Biochemist: The target is an ester cyclase from Chloroflexota: MNPEHNKAVVRRFYEALDANNADALAELVTADWENVDSALPPLRGPEGARALVASLKTAFPDYATTINLLVAEGDRVASYMTHTGTHTGPFSGLPATGKQATITASAIFTLRDGKISQNKVIFDAVGLFRQLGVIPA

The starting nanobody, numbered sequentially, is: QVQLVESGGGLVQAGGTLKLSCAASGSGFFILQRAWYRQAPGKQRELVASINIFDYKEYADSVKGRFTISKDNAENTLYLRMNSLKPEDTAVYYCKARIITSAAASDYWGQGTQVTVSS

Predicted complex (target, then binder):
Amino acid sequence: MNPEHNKAVVRRFYEALDANNADALAELVTADWENVDSALPPLRGPEGARALVASLKTAFPDYATTINLLVAEGDRVASYMTHTGTHTGPFSGLPATGKQATITASAIFTLRDGKISQNKVIFDAVGLFRQLGVIPA
Amino acid sequence: QVQLVESGGGLVQAGGTLKLSCAASGSGFFILQRAWYRQAPGKQRELVASINIFDYKEYADSVKGRFTISKDNAENTLYLRMNSLKPEDTAVYYCKARIITSAAASDYWGQGTQVTVSS
Repeated sequence: MNPEHNKAVVRRFYEALDANNADALAELVTADWENVDSALPPLRGPEGARALVASLKTAFPDYATTINLLVAEGDRVASYMTHTGTHTGPFSGLPATGKQATITASAIFTLRDGKISQNKVIFDAVGLFRQLGVIPA
Repeated sequence: QVQLVESGGGLVQAGGTLKLSCAASGSGFFILQRAWYRQAPGKQRELVASINIFDYKEYADSVKGRFTISKDNAENTLYLRMNSLKPEDTAVYYCKARIITSAAASDYWGQGTQVTVSS
């Protein structure tokens, strides 16, 4: 796949997530897809993709992504994003706090046959949970 | 301090059912993932089931279809319902949580609860 096609797939990943479209996100990943994060446990496959959408959009119905940078090299795409949302729904045992959060994240996407096979994600997890008021400043 | 306390283990006949519980207590933390591990004598500790903040569940192949992981957010409690128990399920079962604090994310373990399945 050429770099522009690979970047388009990554844009569609974020668009599907923002649109609360779990089926669209699940179609963009391989059966052996893995989302790897140093702070969070991994998510796997299309089922993992659906869980990601459901959880984020339940907790933050207005969850939105701004892509600050996309760079493609070979079968990989590097992205730098700002994510925003207001915590108005439950988040895995955390009742809605009503607080708005803004965090930055970066991810390296690996693509195979026009689908995403791996995300390696770093995001500001401490900043998120501090902004939600569940861990101290 | 974060503490994890397992309960619900015991002796059961093959084909029977048990429900394990793991209560988390403490303050100033948020749980990112909860899991059940088990360790039989002479073996390494192995993952049995996990559930994360995305409600994504994973099961070891050996327990799939027989065990169900669940959580009660109001009680801050993790469960493992074990159906159709086999002697091979005999082990100490451990609760594990990956927890974020103001410093970092870290893993915490309970003390374990014994499950013995007789033939």

Structural biologist: All structures and effects here are computed, so they are plausible but experimentally untested.

Biochemist: What happens with L32F, Y56R, T101L and S102G?

Structural biologist: In the binder, CDR1's Leu32 touches target Leu40 and Phe129, while CDR2's Tyr56 lies against the target's Leu43–Ala51 stretch and hydrogen-bonds to Arg44's backbone. In CDR3, Thr101 grazes target Val126 and Ile135, and Ser102 meets Pro136. Predicted affinity falls sharply, with no reliable placement of the nanobody. Putting arginine beside target Arg44 may cause repulsion.

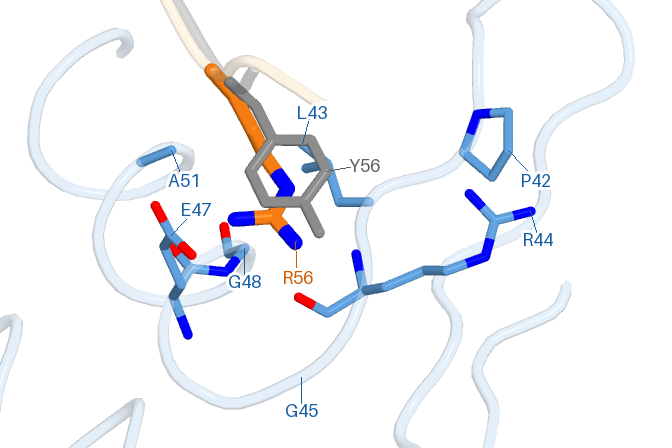
Y56R near target Arg44 and Glu47, overlaid on the reference pose, with the old side chain gray, the new orange and target residues blue. The close-ups each come from a single predicted structure, whose polar contacts are dashed; some don't hold up in repeat predictions, and the text doesn't count them.

Biochemist: And I53N with S102W?

Structural biologist: Binder Ile53, in CDR2, contacts target Leu40, Phe91 and Ser92, and its backbone hydrogen-bonds to Ser55; binder Ser102 touches Pro136. The pair is predicted to diminish binding greatly. Polar asparagine may suit that greasy patch poorly, or tryptophan may be too bulky.

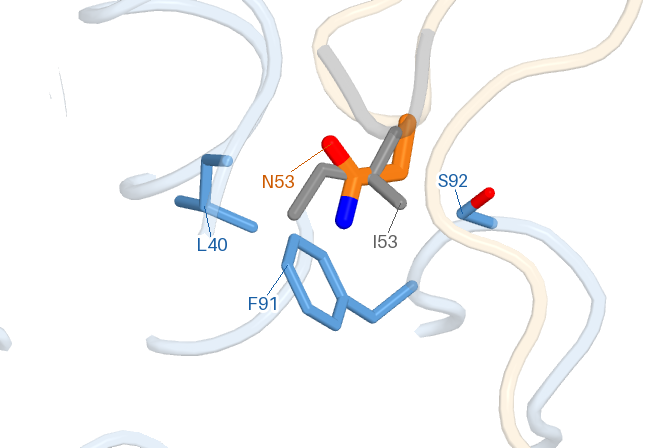
I53N beside target Leu40, Phe91 and Ser92.

Biochemist: How about N52A, I53F, F54L and R98G?

Structural biologist: Binder Asn52 touches target Pro41, and Ile53's neighbour Phe54 nestles among target Leu40, Leu43, Ala51, Leu52, Ser55 and Leu56. CDR3's Arg98 hydrogen-bonds to the backbone of target Ser38 and Ala39. Predicted affinity drops steeply. Reshaping three consecutive residues probably spoils CDR2's fit, and glycine cannot make arginine's bonds.

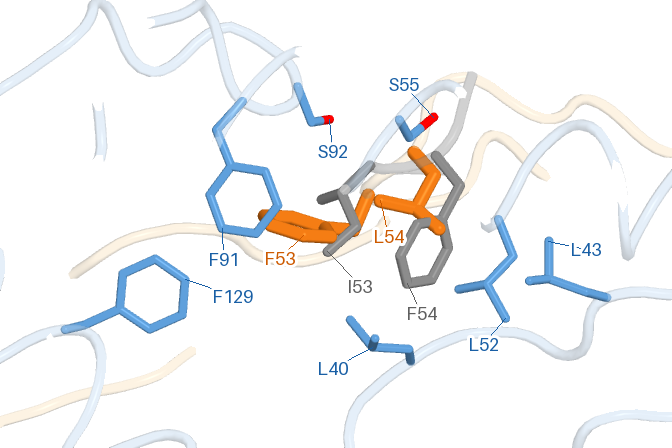
F54L and I53F near target Leu40, Leu52 and Phe91.

Biochemist: What do L32Q and D55F do?

Structural biologist: Binder Leu32 sits against target Leu40 and Phe129, whereas Asp55 only brushes target Ser92. A large loss of binding is predicted. Glutamine would bring an amide between hydrophobic residues, though the new phenylalanine could also contribute.

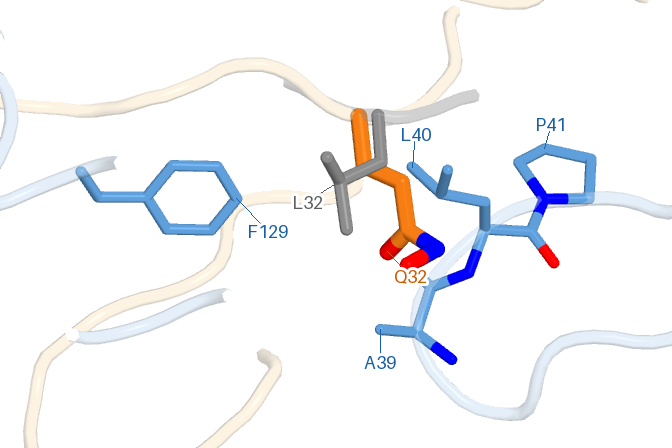
L32Q beside target Leu40 and Phe129.

Biochemist: Suppose we combine F54M and R98N?

Structural biologist: Binder Phe54 occupies the target's leucine-rich pocket, and Arg98 reaches the backbone at Ser38 and Ala39. Predicted affinity falls, though less drastically, and the binding position remains uncertain. Methionine is hydrophobic but lacks a flat ring, and asparagine may be too short.

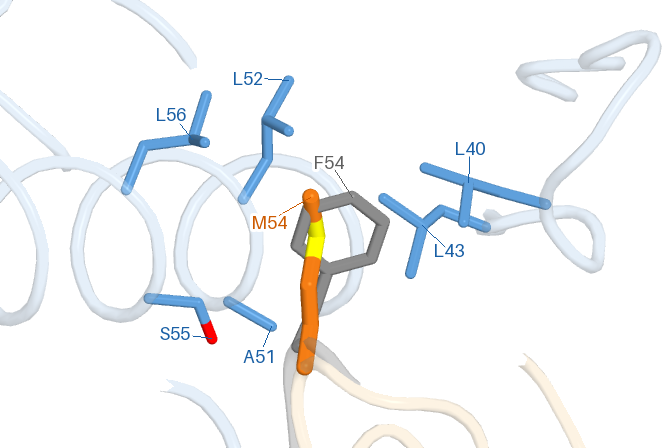
F54M among target Leu40, Leu43, Leu52 and Leu56.

Biochemist: What about L32R, I53V, R98L and S102T?

Structural biologist: Binder Leu32 and Ile53 share target Leu40, Arg98 bonds to the adjoining backbone, and Ser102 meets target Pro136. This variant is predicted to diminish binding severely. Burying arginine's charge near target Phe129 could be costly, but no substitution is isolated.

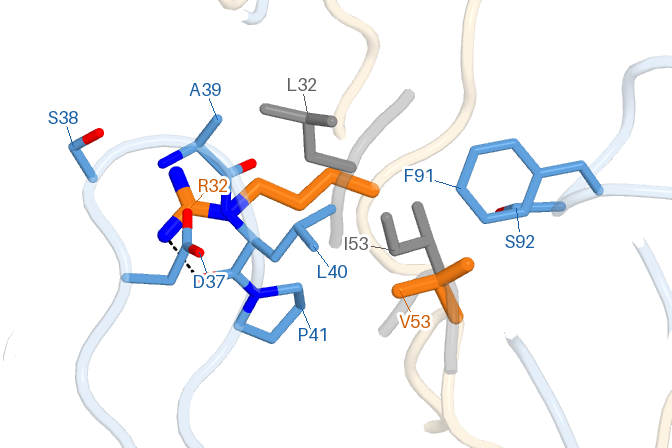
I53V and L32R around target Leu40, Pro41 and Phe91.

Biochemist: And F30I, L32G, Y56H and I100L?

Structural biologist: Binder Phe30, Leu32 and Ile100 all touch target Phe129, with Phe30 also reaching Leu94, and Ile100 reaching Ala125 and Val126. Binder Tyr56 bonds to target Arg44's backbone. Predicted affinity plunges. Glycine likely leaves a cavity, and histidine may not reproduce tyrosine's reach.

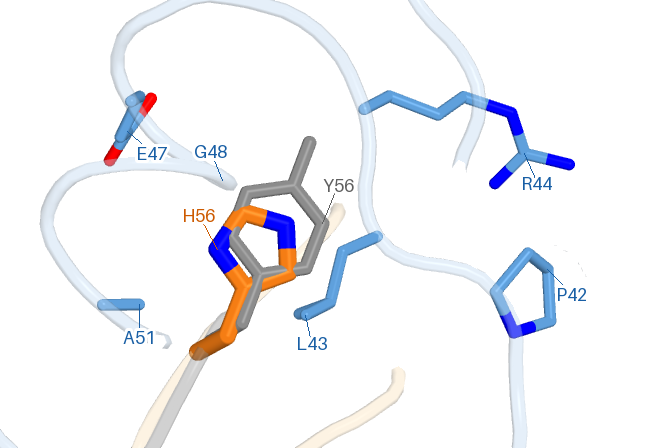
Y56H near target Leu43, Arg44 and Ala51, overlaid on the reference pose.

Biochemist: How does F54A with I100E fare?

Structural biologist: Binder Phe54 lies among the target's leucines, and Ile100 rests on target Ala125, Val126 and Phe129. Together they are predicted to diminish binding markedly. Alanine presumably leaves the pocket empty, while glutamate puts charge on a nonpolar surface.

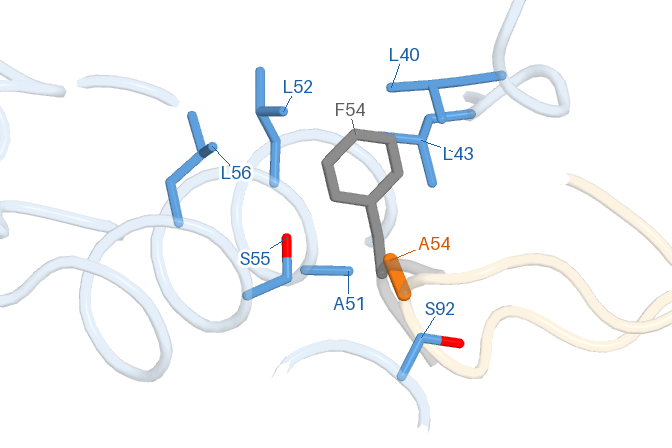
F54A amid target Leu40, Leu43, Leu52 and Leu56.

Biochemist: What comes of L32Y and Y56N?

Structural biologist: Binder Leu32 contacts target Leu40 and Phe129; Tyr56 covers target Leu43, Arg44, Glu47, Gly48 and Ala51. Predicted affinity is far lower. Tyrosine may crowd leucine's spot, and asparagine would cover much less surface than the ring it replaces.

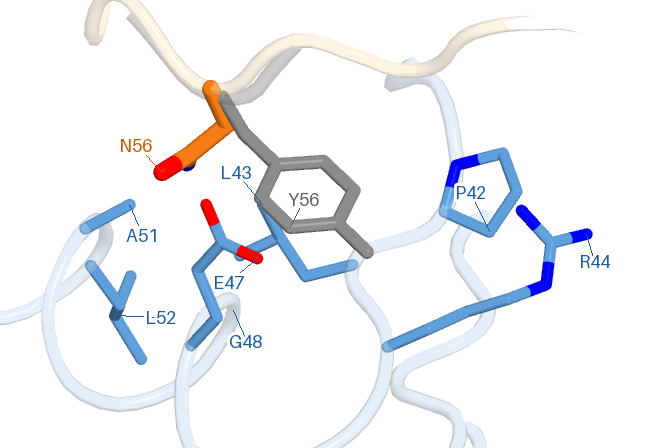
Y56N near target Leu43, Arg44 and Ala51, overlaid on the reference pose.

Biochemist: And L32F paired with F54R?

Structural biologist: Both original binder residues touch target Leu40, with Phe54 extending toward Leu52 and Leu56. Predicted binding weakens greatly. A charge among leucines is a plausible cause, as is extra bulk at position 32. As with the other sharp losses, no dependable complex emerges to show which.

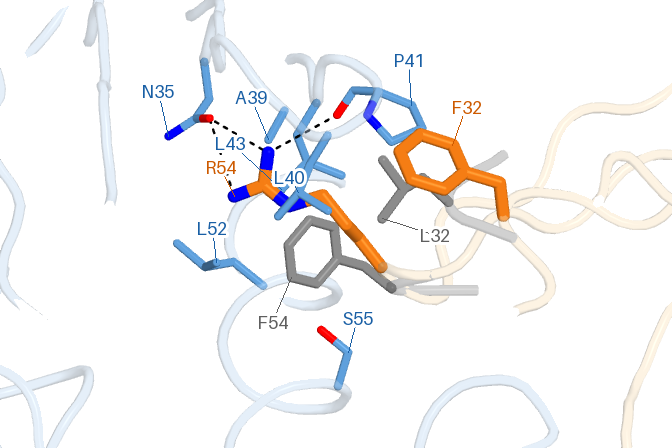
F54R and L32F near target Leu40, Leu43 and Leu52.

Biochemist: What about F29S and F30V?

Structural biologist: In CDR1, Phe29 skims target Val134 and Ile135, while Phe30 leans on target Leu94 and Phe129. Predicted affinity rises, and this variant becomes the reference. Ser29 stays peripheral; Val30 keeps target Phe129 and trades Leu94 for Val134. Binder Asp55 gains a hydrogen bond to target Ser92, although Ile53 loses its Ser55 bond and Ser92 contact, and Tyr56 stops packing against Arg44. Smaller side chains may let the nanobody settle differently, but these mixed changes don't clearly explain the gain.

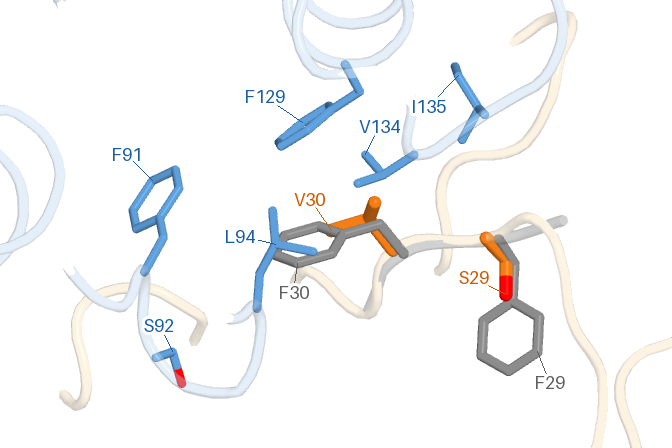
F30V and F29S near target Leu94, Phe129 and Val134.

Biochemist: On that reference, what do R98Y and A105F do?

Structural biologist: Binder Arg98 now only grazes target Ala39, and Ala105, also in CDR3, has no lasting contact. The pair is predicted to boost binding and is carried forward. Tyr98 hydrogen-bonds to target Ala39's backbone, and Phe105 lies against Ala39 and Val126. Binder Tyr56 regains its packing with target Arg44, and framework Asn73 bonds to Ser92's backbone. The added hydrophobic cover and hydrogen bonds probably help, though neither substitution can be credited alone.

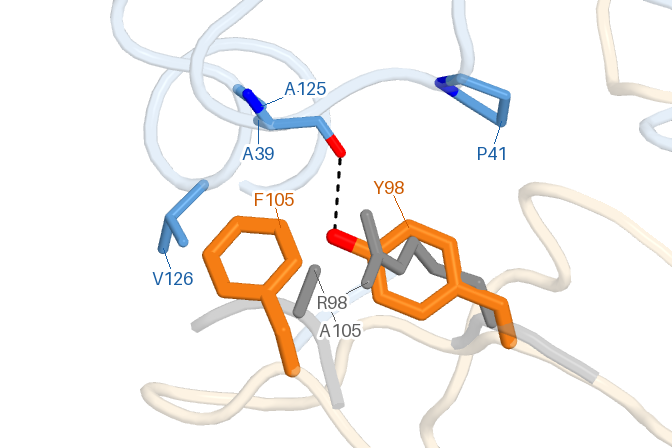
A105F and R98Y beside target Ala39 and Val126.

Biochemist: How about S29N, L32F, I53D and Y98W?

Structural biologist: Binder Ser29 brushes target Val134, Leu32 touches Leu40, Pro41 and Phe129, Ile53 meets Phe91 and Phe129, and Tyr98 bonds to Ala39. Predicted affinity falls heavily, leaving no trustworthy complex. Aspartate between aromatic rings is probably unfavourable, and tryptophan lacks tyrosine's hydroxyl.

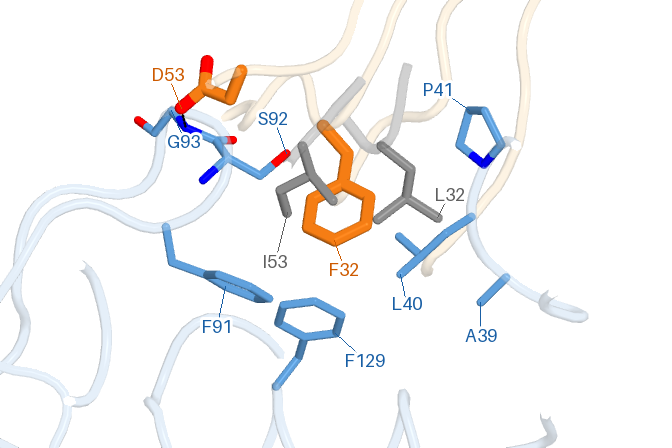
L32F and I53D near target Leu40, Phe91 and Phe129.

Biochemist: And F54Y, I100T, S102G and S106L?

Structural biologist: Binder Phe54 contacts the target's leucine pocket, Ser55 and Phe91; Ile100 touches target Ala125, Val126, Phe129 and Ile135. Binder Ser102 skirts target Arg130, Ile135 and Pro136, and Ser106 makes no consistent contact. This set is predicted to boost binding, making it the reference. Tyr54 retains target Leu43, Leu52 and Ser55, Thr100 keeps only Phe129, Gly102 stays marginal, and Leu106 remains unengaged. The contacts shrink, so they don't explain the improvement. Tyrosine does preserve the ring, which may be why it is tolerated.

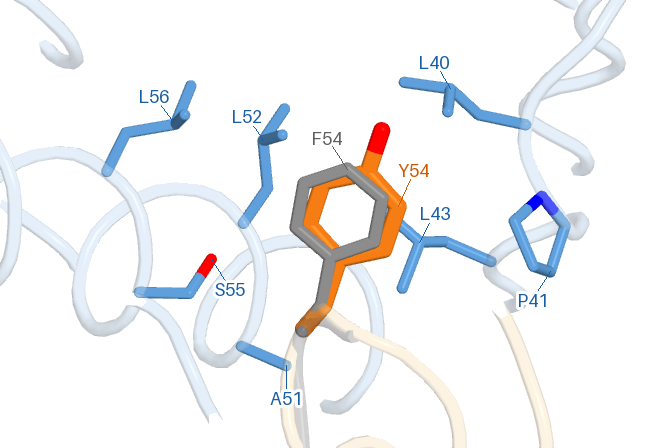
F54Y among target Leu43, Leu52 and Ser55.

Biochemist: What happens with G28D, S29D, Y54K and D55N?

Structural biologist: Binder Gly28 and Ser29 lightly touch the target around Val134 and Ile135, Tyr54 sits against Leu43, Leu52 and Ser55, and Asp55 hydrogen-bonds to Ser92. Predicted affinity falls substantially, with no settled binding position. Lysine and the new aspartates would place charges near hydrophobic surfaces, a likely penalty.

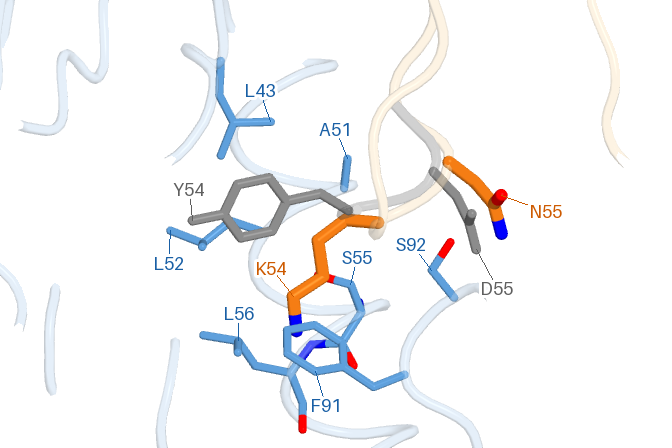
Y54K and D55N near target Leu52, Ser55 and Ser92, overlaid on the reference pose.

Biochemist: Which design is best overall?

Structural biologist: The one carrying F29S, F30V, F54Y, R98Y, I100T, S102G, A105F and S106L. Its interface is confidently modelled, and its predicted binding far exceeds the starting design's: QVQLVESGGGLVQAGGTLKLSCAASGSGSVILQRAWYRQAPGKQRELVASINIYDYKEYADSVKGRFTISKDNAENTLYLRMNSLKPEDTAVYYCKAYITTGAAFLDYWGQGTQVTVSS

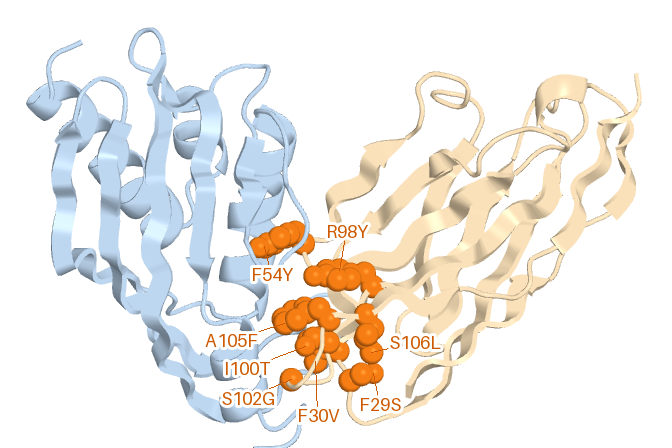
The final complex, with the target pale blue, the binder pale orange and side chains differing from the start as orange spheres.

Biochemist: So what does this target want from a binder?

Structural biologist: The predictions favour well-fitted hydrophobic contacts edged by hydrogen bonds. In CDR2, that means an aromatic ring at 54 against target Leu43 and Leu52, Tyr56 along Leu43–Ala51, and Ile53 against Phe91. Binder Val30, Leu32 and Thr100 gather around target Phe129, while Tyr98 and Phe105 engage Ala39, with Phe105 also covering Val126. Polar support comes from binder Asn52 bonding to target Pro42's backbone, Asp55 and Asn73 bonding to Ser92, and Glu58 forming a salt bridge with Arg44.

The predictions disfavour charges on the hydrophobic patches, nonaromatic residues at 54, and replacing Leu32, Ile53 or Tyr56. Every variant combines substitutions, so these single-position preferences remain inferences.